A nanobody against coenzyme PQQ synthesis protein D

A surface that mixes hydrocarbon with charge poses a double problem: a binder must cover the nonpolar parts while leaving nearby charges either solvated or paired. Coenzyme PQQ synthesis protein D from an unclassified Chloroflexota bacterium offered such a site, where helices meet strands. All structures and outcomes described here were computed, not measured.

Target sequence: MQLSDTPRRAHSVVSRLLDGEAVLVHPAQGKVRVLNSVGARIWELVDGQRSIEEIARLIAQEYEVGLSQAEADALAFCLDLSGRGLLD

Starting nanobody: QVQLQESGGGLVQAGGSLRLSCAASGYTSLIYRTGWYRQAPGKEREFVAAIYSSGSLDYADSVKGRFTISRDNAKNTVYLQMNSLKPEDTAVYYCAAALTSFLRELYWGQGTQVTVSS

Co-folded model of the target and the binder:
């Protein structure tokens, strides 16, 4: 997985925003997962149209963090989501 | 994915020492936090110690001054040095890792038994 990749939320995962956090339900796995506010925002941006690099730029701007840190964080998060079957 | 394998558990007398190891494989360069947890028979799993990618450390009050967490990045291994062991330290010790702070689900090892005899 690279910064140029354009990941997309798995269509089978149902998500809902609650108090700035996201609750993700993967029916096939029978699992419910919770993302904090930054994770919920990244999840929203993972729409198959944005590269991880573009997502990182938005996160760096919105949360006033360095771009290199945002890139590392977005990449690690997308890898984590992929490994858990949460991305298509 | 991240896989974790603990080792170094065993039987030791009170006052003794053990060093636990947690070897990580997979996306190890991305790990945000590695921690040790323990579970004694009939009790809930409890936090012991953690090391963050920043190098920051965190310890449960019950182990401060006796346990030291450290990391060897070249070996992708986190250590728990346990000194001045007490019978109440008897538990299965688990290594756990988080890739990010954003998702609350951890990757877990299988655990290693530590038994401290009086």
């Amino acid at each position: 997985m690279q910064l140029s990749d354009t990941p997309r939320r798995a269509h089978s995962v149902v998500s809902r925003l609650l108090d700035g956090e996201a609750v993700l339900v993967h029916p096939a796995q029978g699992k419910v997962r919770v993302l904090n506010s930054v994770g919920a925002r990244i999840w929203e941006l993972v729409d198959g149209q944005r590269s991880i690099e573009e997502i990182a730029r938005l996160i760096a701007q919105e949360y006033e963090v360095g771009l290199s840190q945002a890139e590392a964080d977005a990449l690690a998060f997308c890898l984590d989501l992929s490994g858990r079957g949460l991305l298509d | 994915q991240v896989q974790l394998q603990e080792s170094g558990g065993g039987l030791v007398q009170a006052g003794g020492s053990l060093r636990l190891s947690c070897a990580a494989s997979g996306y190890t360069s991305l790990i945000y936090r590695t921690g040790w947890y323990r579970q004694a028979p009939g009790k809930e799993r409890e936090f012991v110690a953690a090391i963050y990618s920043s190098g920051s450390l965190d310890y449960a009050d019950s182990v401060k001054g006796r346990f030291t967490i450290s990391r060897d990045n070249a070996k992708n291994t986190v250590y728990l040095q346990m000194n001045s062991l007490k019978p109440e330290d008897t538990a299965v010790y688990y290594c756990a890792a988080a890739l990010t702070s954003f998702l609350r689900e951890l990757y877990w090892g299988q655990g290693t038994q530590v038994t401290v005899s009086s």

Numbering runs sequentially along each chain rather than by an antibody scheme. A script chose the swaps, all in the binder, and made each mutant from the baseline, the best design up to that point.

The first mutant combined Y to V at position 27, in CDR1, with R to Y at position 104, in CDR3. Y27 had rested on target L79, while R104 had touched target V34 and formed a salt bridge with E21. Binding was predicted to be far looser than the baseline's. No reliable pose emerged, but a smaller nonpolar contact and a missing charge could both have contributed.

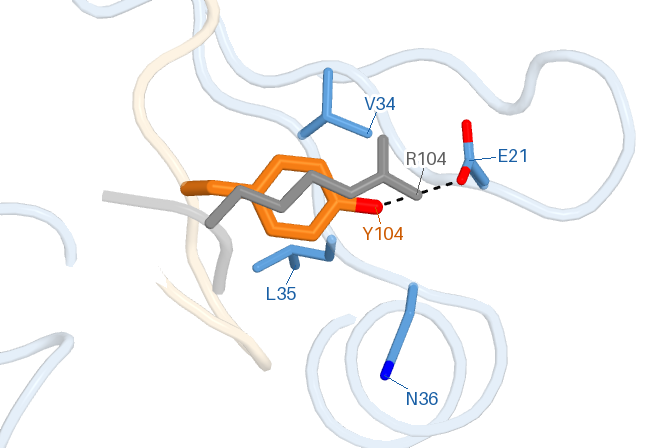
R to Y at position 104 near target E21 and V34, with the old side chain gray, the new one orange and target residues blue. Throughout, dashed lines are the polar contacts of just the one model drawn; some don't hold up in repeat predictions, and the text doesn't count them.

Next came R to I at position 33 and L to I at position 103. The binder's R33 had no lasting target contact, whereas L103 lay against the target's R33, L35 and R84. The computed interaction was strongly disfavoured. Without a dependable pose, the loss could not be assigned to either swap.

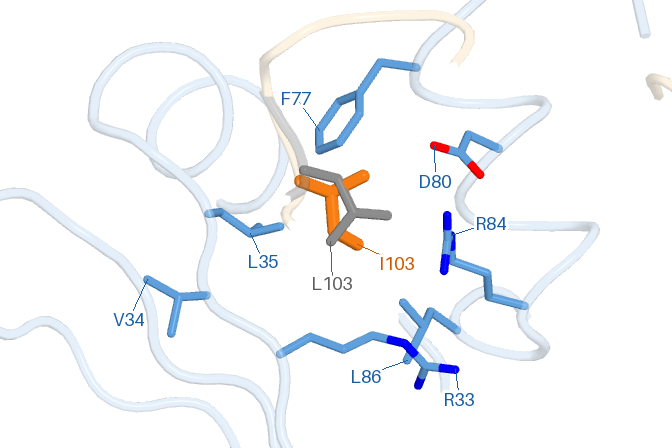
L to I at position 103, near target R33, L35, F77 and R84.

Another mutant paired L to Y at position 99 with F to Y at position 102. L99 had touched target D80. F102 had sat among target N36, V38, G39, I42, D73 and F77, its backbone hydrogen-bonded to that of N36. Predicted binding improved, and this became the baseline. Y102 kept those contacts and added a hydrogen bond to target D73, while Y99 spread over target A76, L79 and D80. Binder L30 reached target L75, although R104 lost its salt bridge and Q1 its bond to the target's G83 backbone. Pairing a hydroxyl with a carboxylate and covering more helix were both plausible gains.

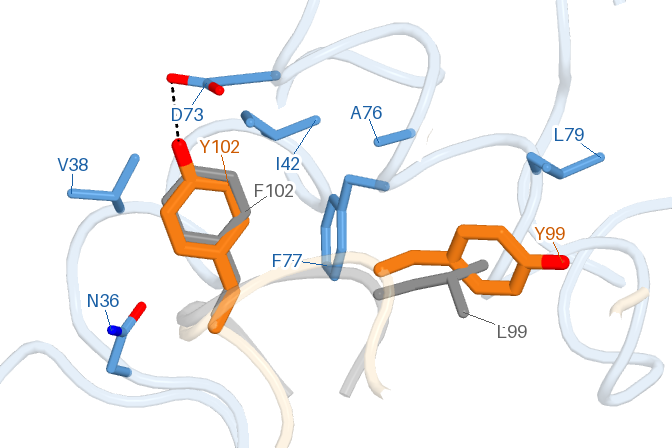
F to Y at position 102 and L to Y at position 99, near target I42, D73, A76 and F77.

L to D at position 30, L to I at position 103 and Y to R at position 107 followed together. L30 had covered target L75 and A76, and L103 target R33, L35 and R84. Y107 had lain against target D80 and R84, hydrogen-bonding to D80. The mutant was modelled as much looser, with no convincing placement. New charges beside a nonpolar patch and a target arginine may have been costly.

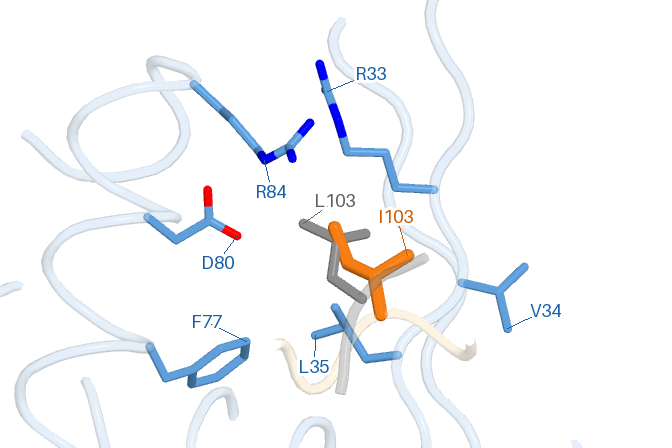
L to I at position 103, with target R33, L35, D80 and R84.

T to L at position 100 was tried alone, replacing a threonine that touched target A76 and F77. The interaction was predicted to be heavily disfavoured, and no settled pose was found. Leucine probably needed more room than this spot against the helix allowed.

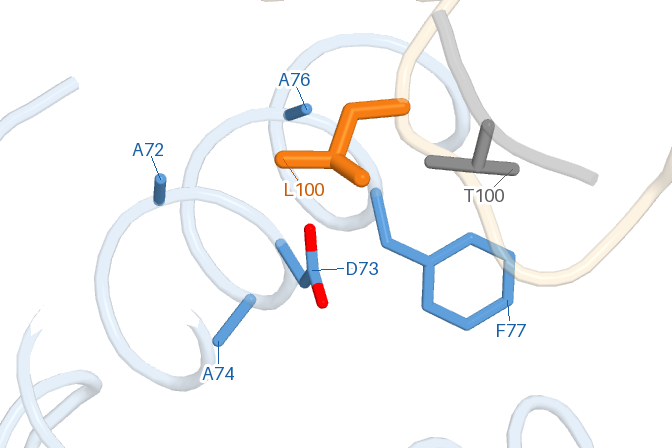
T to L at position 100, laid onto the baseline's pose near target D73, A76 and F77.

T to H at position 100 then accompanied Y to E at position 107. The threonine had met target A76 and F77, and the tyrosine target D80 and R84. Expected binding fell sharply, leaving the pose uncertain. Histidine may have crowded the helix, and glutamate may have been repelled by D80.

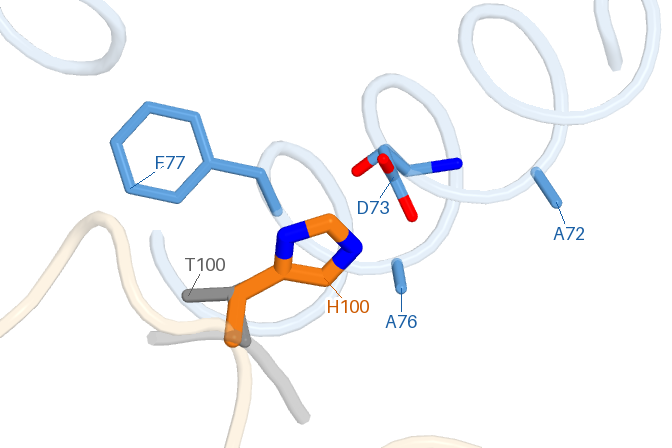
T to H at position 100, beside target A72, D73, A76 and F77.

L to W at position 106 was combined with Y to D at position 107. L106 had only grazed target R84, while Y107 had engaged both that arginine and target D80. The prediction was for a far looser complex, with no trustworthy geometry. Trading a ring for a short acid near D80 was a plausible cause, though tryptophan's bulk could also have mattered.

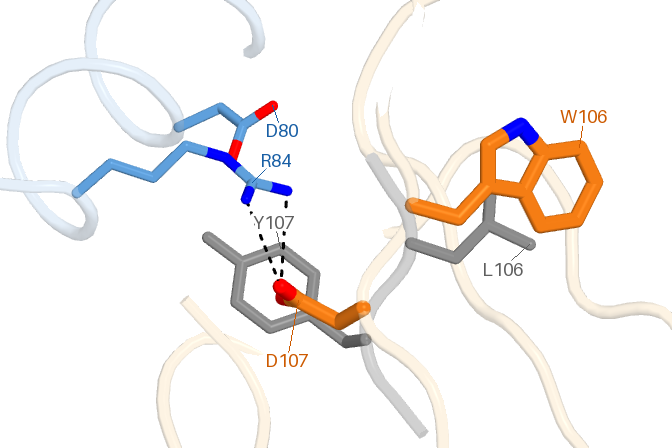
Y to D at position 107 and L to W at position 106, near target D80 and R84.

The next pair was Y to K at position 102 and L to W at position 103. Y102 had occupied the pocket bounded by target V38, G39, I42, D73 and F77, with L103 alongside on target R33, L35 and R84. Association was computed to be strongly disfavoured, and no clear pose resulted. Lysine probably replaced a flat ring poorly, and tryptophan may have been too large.

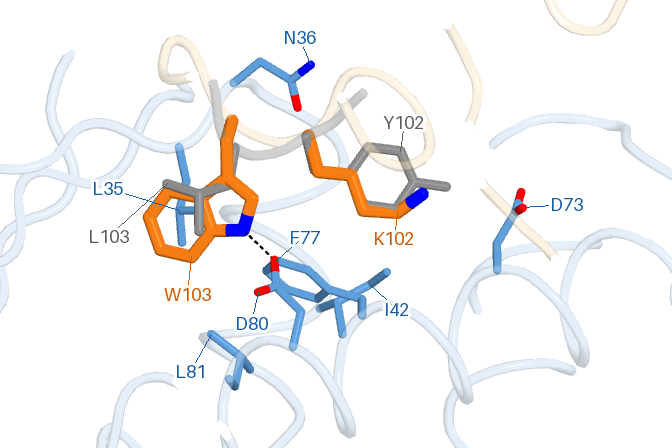
Y to K at position 102 and L to W at position 103, among target L35, I42, D73 and F77.

One mutant carried T to F at position 100, Y to L at position 102 and L to Y at position 106. T100 had contacted target A76 and F77, Y102 had filled the pocket at target D73, and L106 had brushed target R84. Predicted binding was greatly reduced. The binder could not be placed reliably, perhaps through crowding at 100 or loss of the ring and hydroxyl at 102.

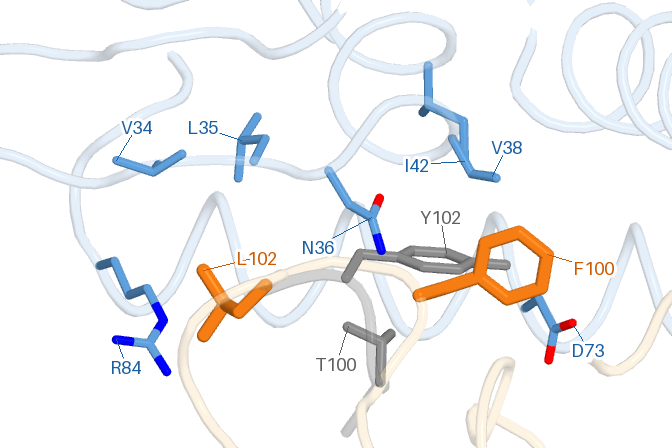
Y to L at position 102 and T to F at position 100, with target N36, V38, I42 and D73.

S to D at position 56 changed a CDR2 residue that made no persistent contact with the target. Predicted binding was about level with the baseline, which was retained. The aspartate also stayed clear of the target, which probably explained the indifference.

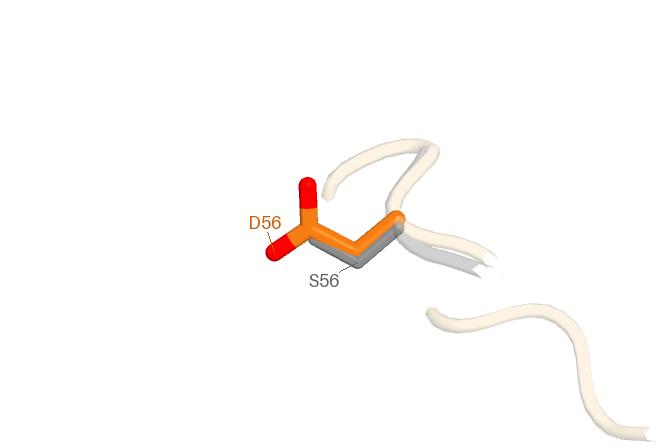
S to D at position 56, with no target residue close enough to draw.

S to D at position 56 recurred with Y to L at position 27 and L to Y at position 30. Y27 had touched target L79, and L30 target L75 and A76. The modelled interaction was favoured, and all three swaps entered the baseline. L27 still met L79, while Y30 covered A76 and L79, which binder Y99 relinquished. Binder R104 regained its salt bridge to target E21 and added a backbone hydrogen bond with V34, and binder E105 settled against target R33. Since the swap at 56 had been neutral alone, the CDR1 pair probably supplied the gain by fitting the helix better.

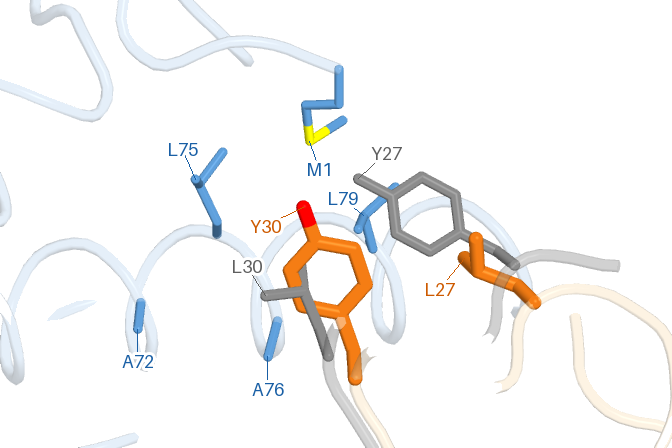
L to Y at position 30 and Y to L at position 27, near target L75, A76 and L79.

S to L at position 101 came with Y to R at position 102. Both old residues had bonded to target N36 through their backbones, and Y102 also to D73 through its hydroxyl. Computed binding dropped steeply, without a credible pose. Arginine might have paired with D73, but its charge probably suited the pocket's nonpolar walls badly. The leucine's share was unknown.

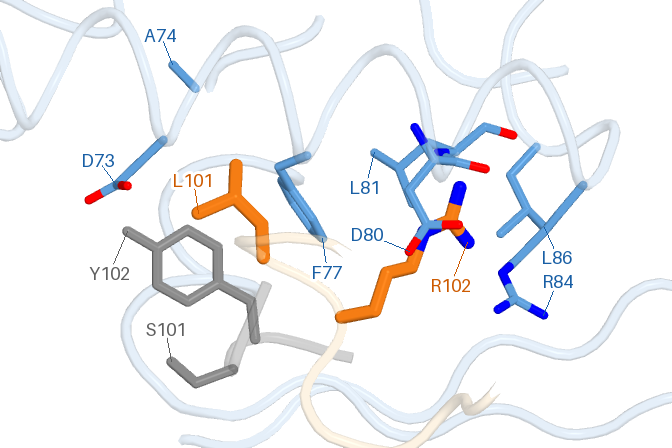
Y to R at position 102 and S to L at position 101, laid onto the baseline's pose near target D73, F77 and D80.

Y to T at position 102 altered only the residue lodged among target V38, G39, I42, D73 and F77. This mutant was expected to bind far more loosely, and its placement was unresolved. Threonine retained a hydroxyl but was presumably too short to fill the pocket or reach D73.

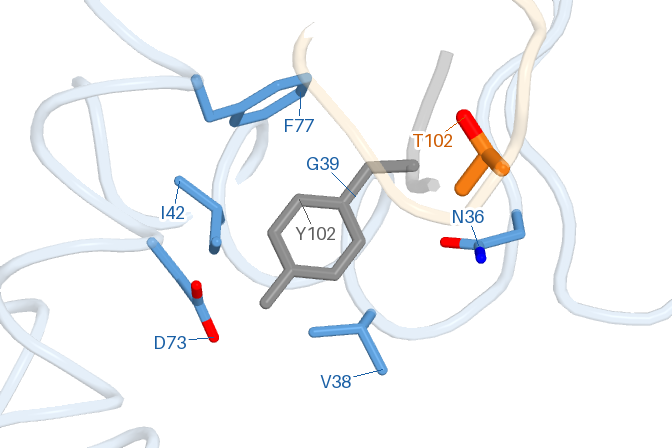
Y to T at position 102, laid onto the baseline's pose among target V38, I42, D73 and F77.

Y to F at position 99 was paired with Y to L at position 107. Y99 had leaned on target D80, and in this baseline Y107 both touched and hydrogen-bonded to target D80 and R84. The predicted interaction was strongly disfavoured. F99 kept its contact, but L107 lost D80 and scarcely reached R84. Binder Q1 also lost a bond to the target's L79 backbone, and E105 its packing against target R33. These changes pointed to position 107 without isolating it.

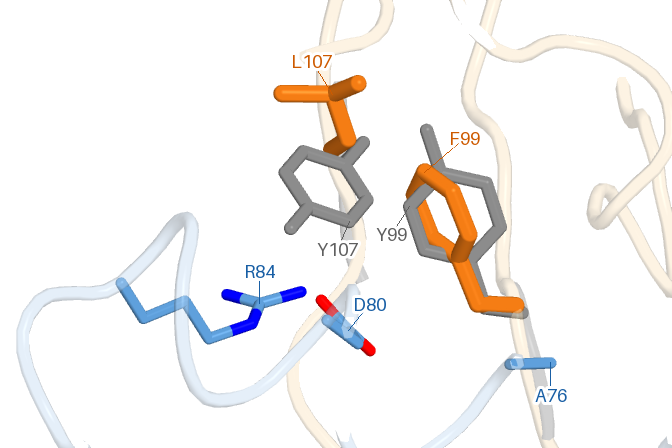
Y to L at position 107 and Y to F at position 99, near target A76, D80 and R84.

L to Y at position 27, R to K at position 104 and Y to P at position 107 were made together. The old residues had contacted target L79, target E21 and V34, and target D80 and R84, respectively. Modelled binding was much reduced, with no well-defined pose. Lysine preserved the charge but not arginine's reach, while proline removed the aromatic ring and may have distorted the loop.

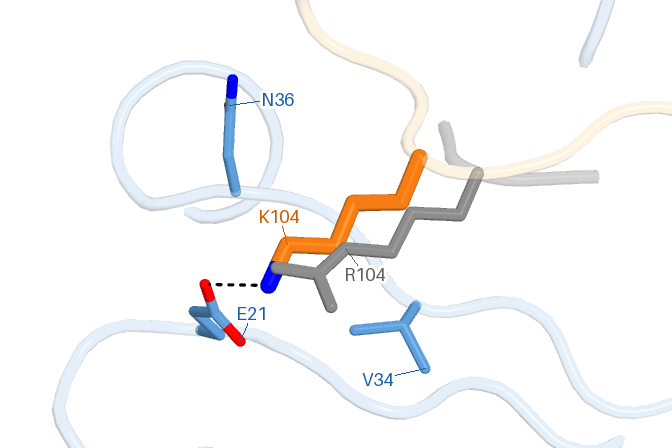
R to K at position 104, near target E21, V34 and N36.

L to I at position 103 was then made alone, at the residue lying on target R33, L35 and R84. Binding was predicted to be tighter, and the mutant became the baseline. I103 kept those partners and added target F77, suggesting that branching nearer the backbone fitted better. Binder Q1 lost its bond to target L79, and Y102 and E105 ceased packing against target N36 and R33, respectively. The earlier losses involving this swap therefore probably reflected its companions or the different background.

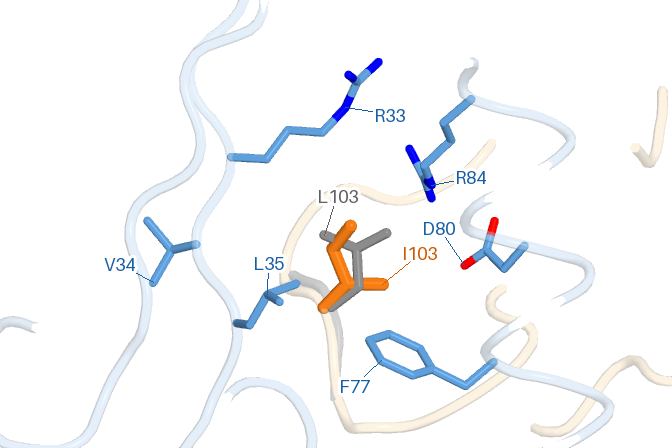
L to I at position 103, among target R33, L35, F77 and R84.

Y to F at position 102 was joined by I to L at position 103. Y102 had hydrogen-bonded to target D73 from within the pocket, and I103 had touched target R33, L35, F77 and R84. The computed interaction was disfavoured. F102 stayed in the pocket without the D73 bond, and L103 no longer reached F77, although binder Q1 recovered its bond to target L79. Either loss could have contributed.

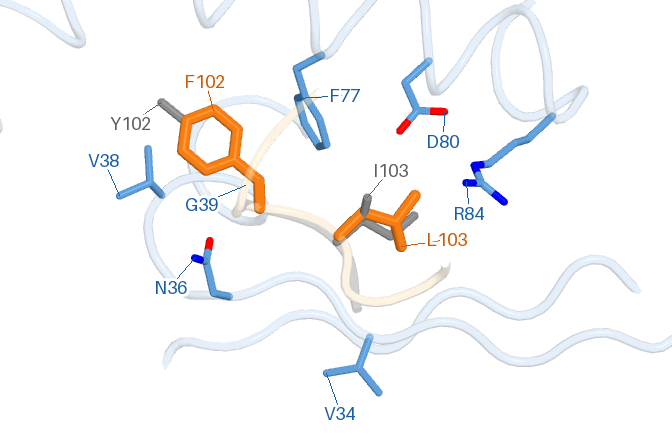
Y to F at position 102 and I to L at position 103, near target N36, V38, F77 and R84.

A further mutant combined L to Y at position 27, Y to L at position 30 and Y to F at position 107. L27 had met target L79, Y30 target A76 and L79, and Y107 target D80 and R84. Predicted binding was greatly reduced. Y27 kept L79, L30 lay on target L75 and A76, and binder Y99 spread back over A76 and L79. F107 preserved the packing but lacked the hydrogen bond to D80. That missing hydroxyl and the reversal in CDR1 may both have mattered.

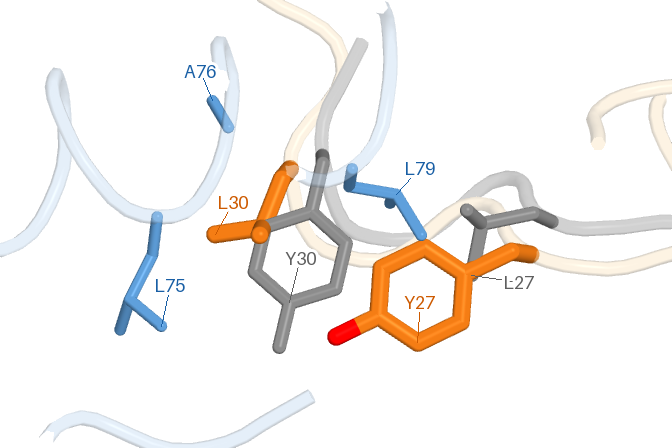
Y to L at position 30 and L to Y at position 27, beside target L75, A76 and L79.

The best design overall carried L27, Y30, D56, Y99, Y102 and I103 in place of the starting residues. It was predicted to bind far better than the start, with a confidently modelled interface.

Final nanobody: QVQLQESGGGLVQAGGSLRLSCAASGLTSYIYRTGWYRQAPGKEREFVAAIYSSGDLDYADSVKGRFTISRDNAKNTVYLQMNSLKPEDTAVYYCAAAYTSYIRELYWGQGTQVTVSS

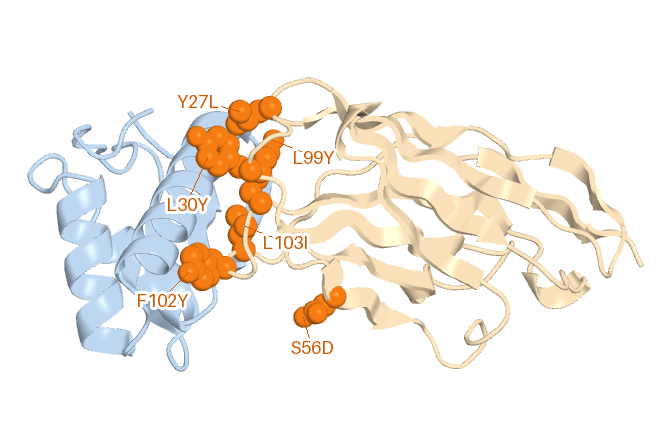
The whole final complex, with the target pale blue, the binder pale orange and side chains that differ from the start as orange spheres.

The predictions favoured an interface carried by CDR3. At binder position 102 they preferred an aromatic ring among target V38, G39, I42 and F77, with tyrosine also bonding to D73. Around it they favoured a small threonine at 100, isoleucine at 103 between target L35 and F77, and tyrosine at 107 against target D80 and R84, although 107 was never changed alone. Binder L27, Y30 and Y99 covered the target helix at A76, L79 and D80.

The favoured polar contacts were backbone hydrogen bonds from binder positions 101 and 102 to target N36 and from 104 to target V34, with salt bridges from binder R104 to target E21 and from binder E105 to target K31, R33 and R84. The predictions argued against bulk at 100, nonaromatic residues at 102 and giving up the tyrosine at 107, while position 56, away from the interface, tolerated an acid.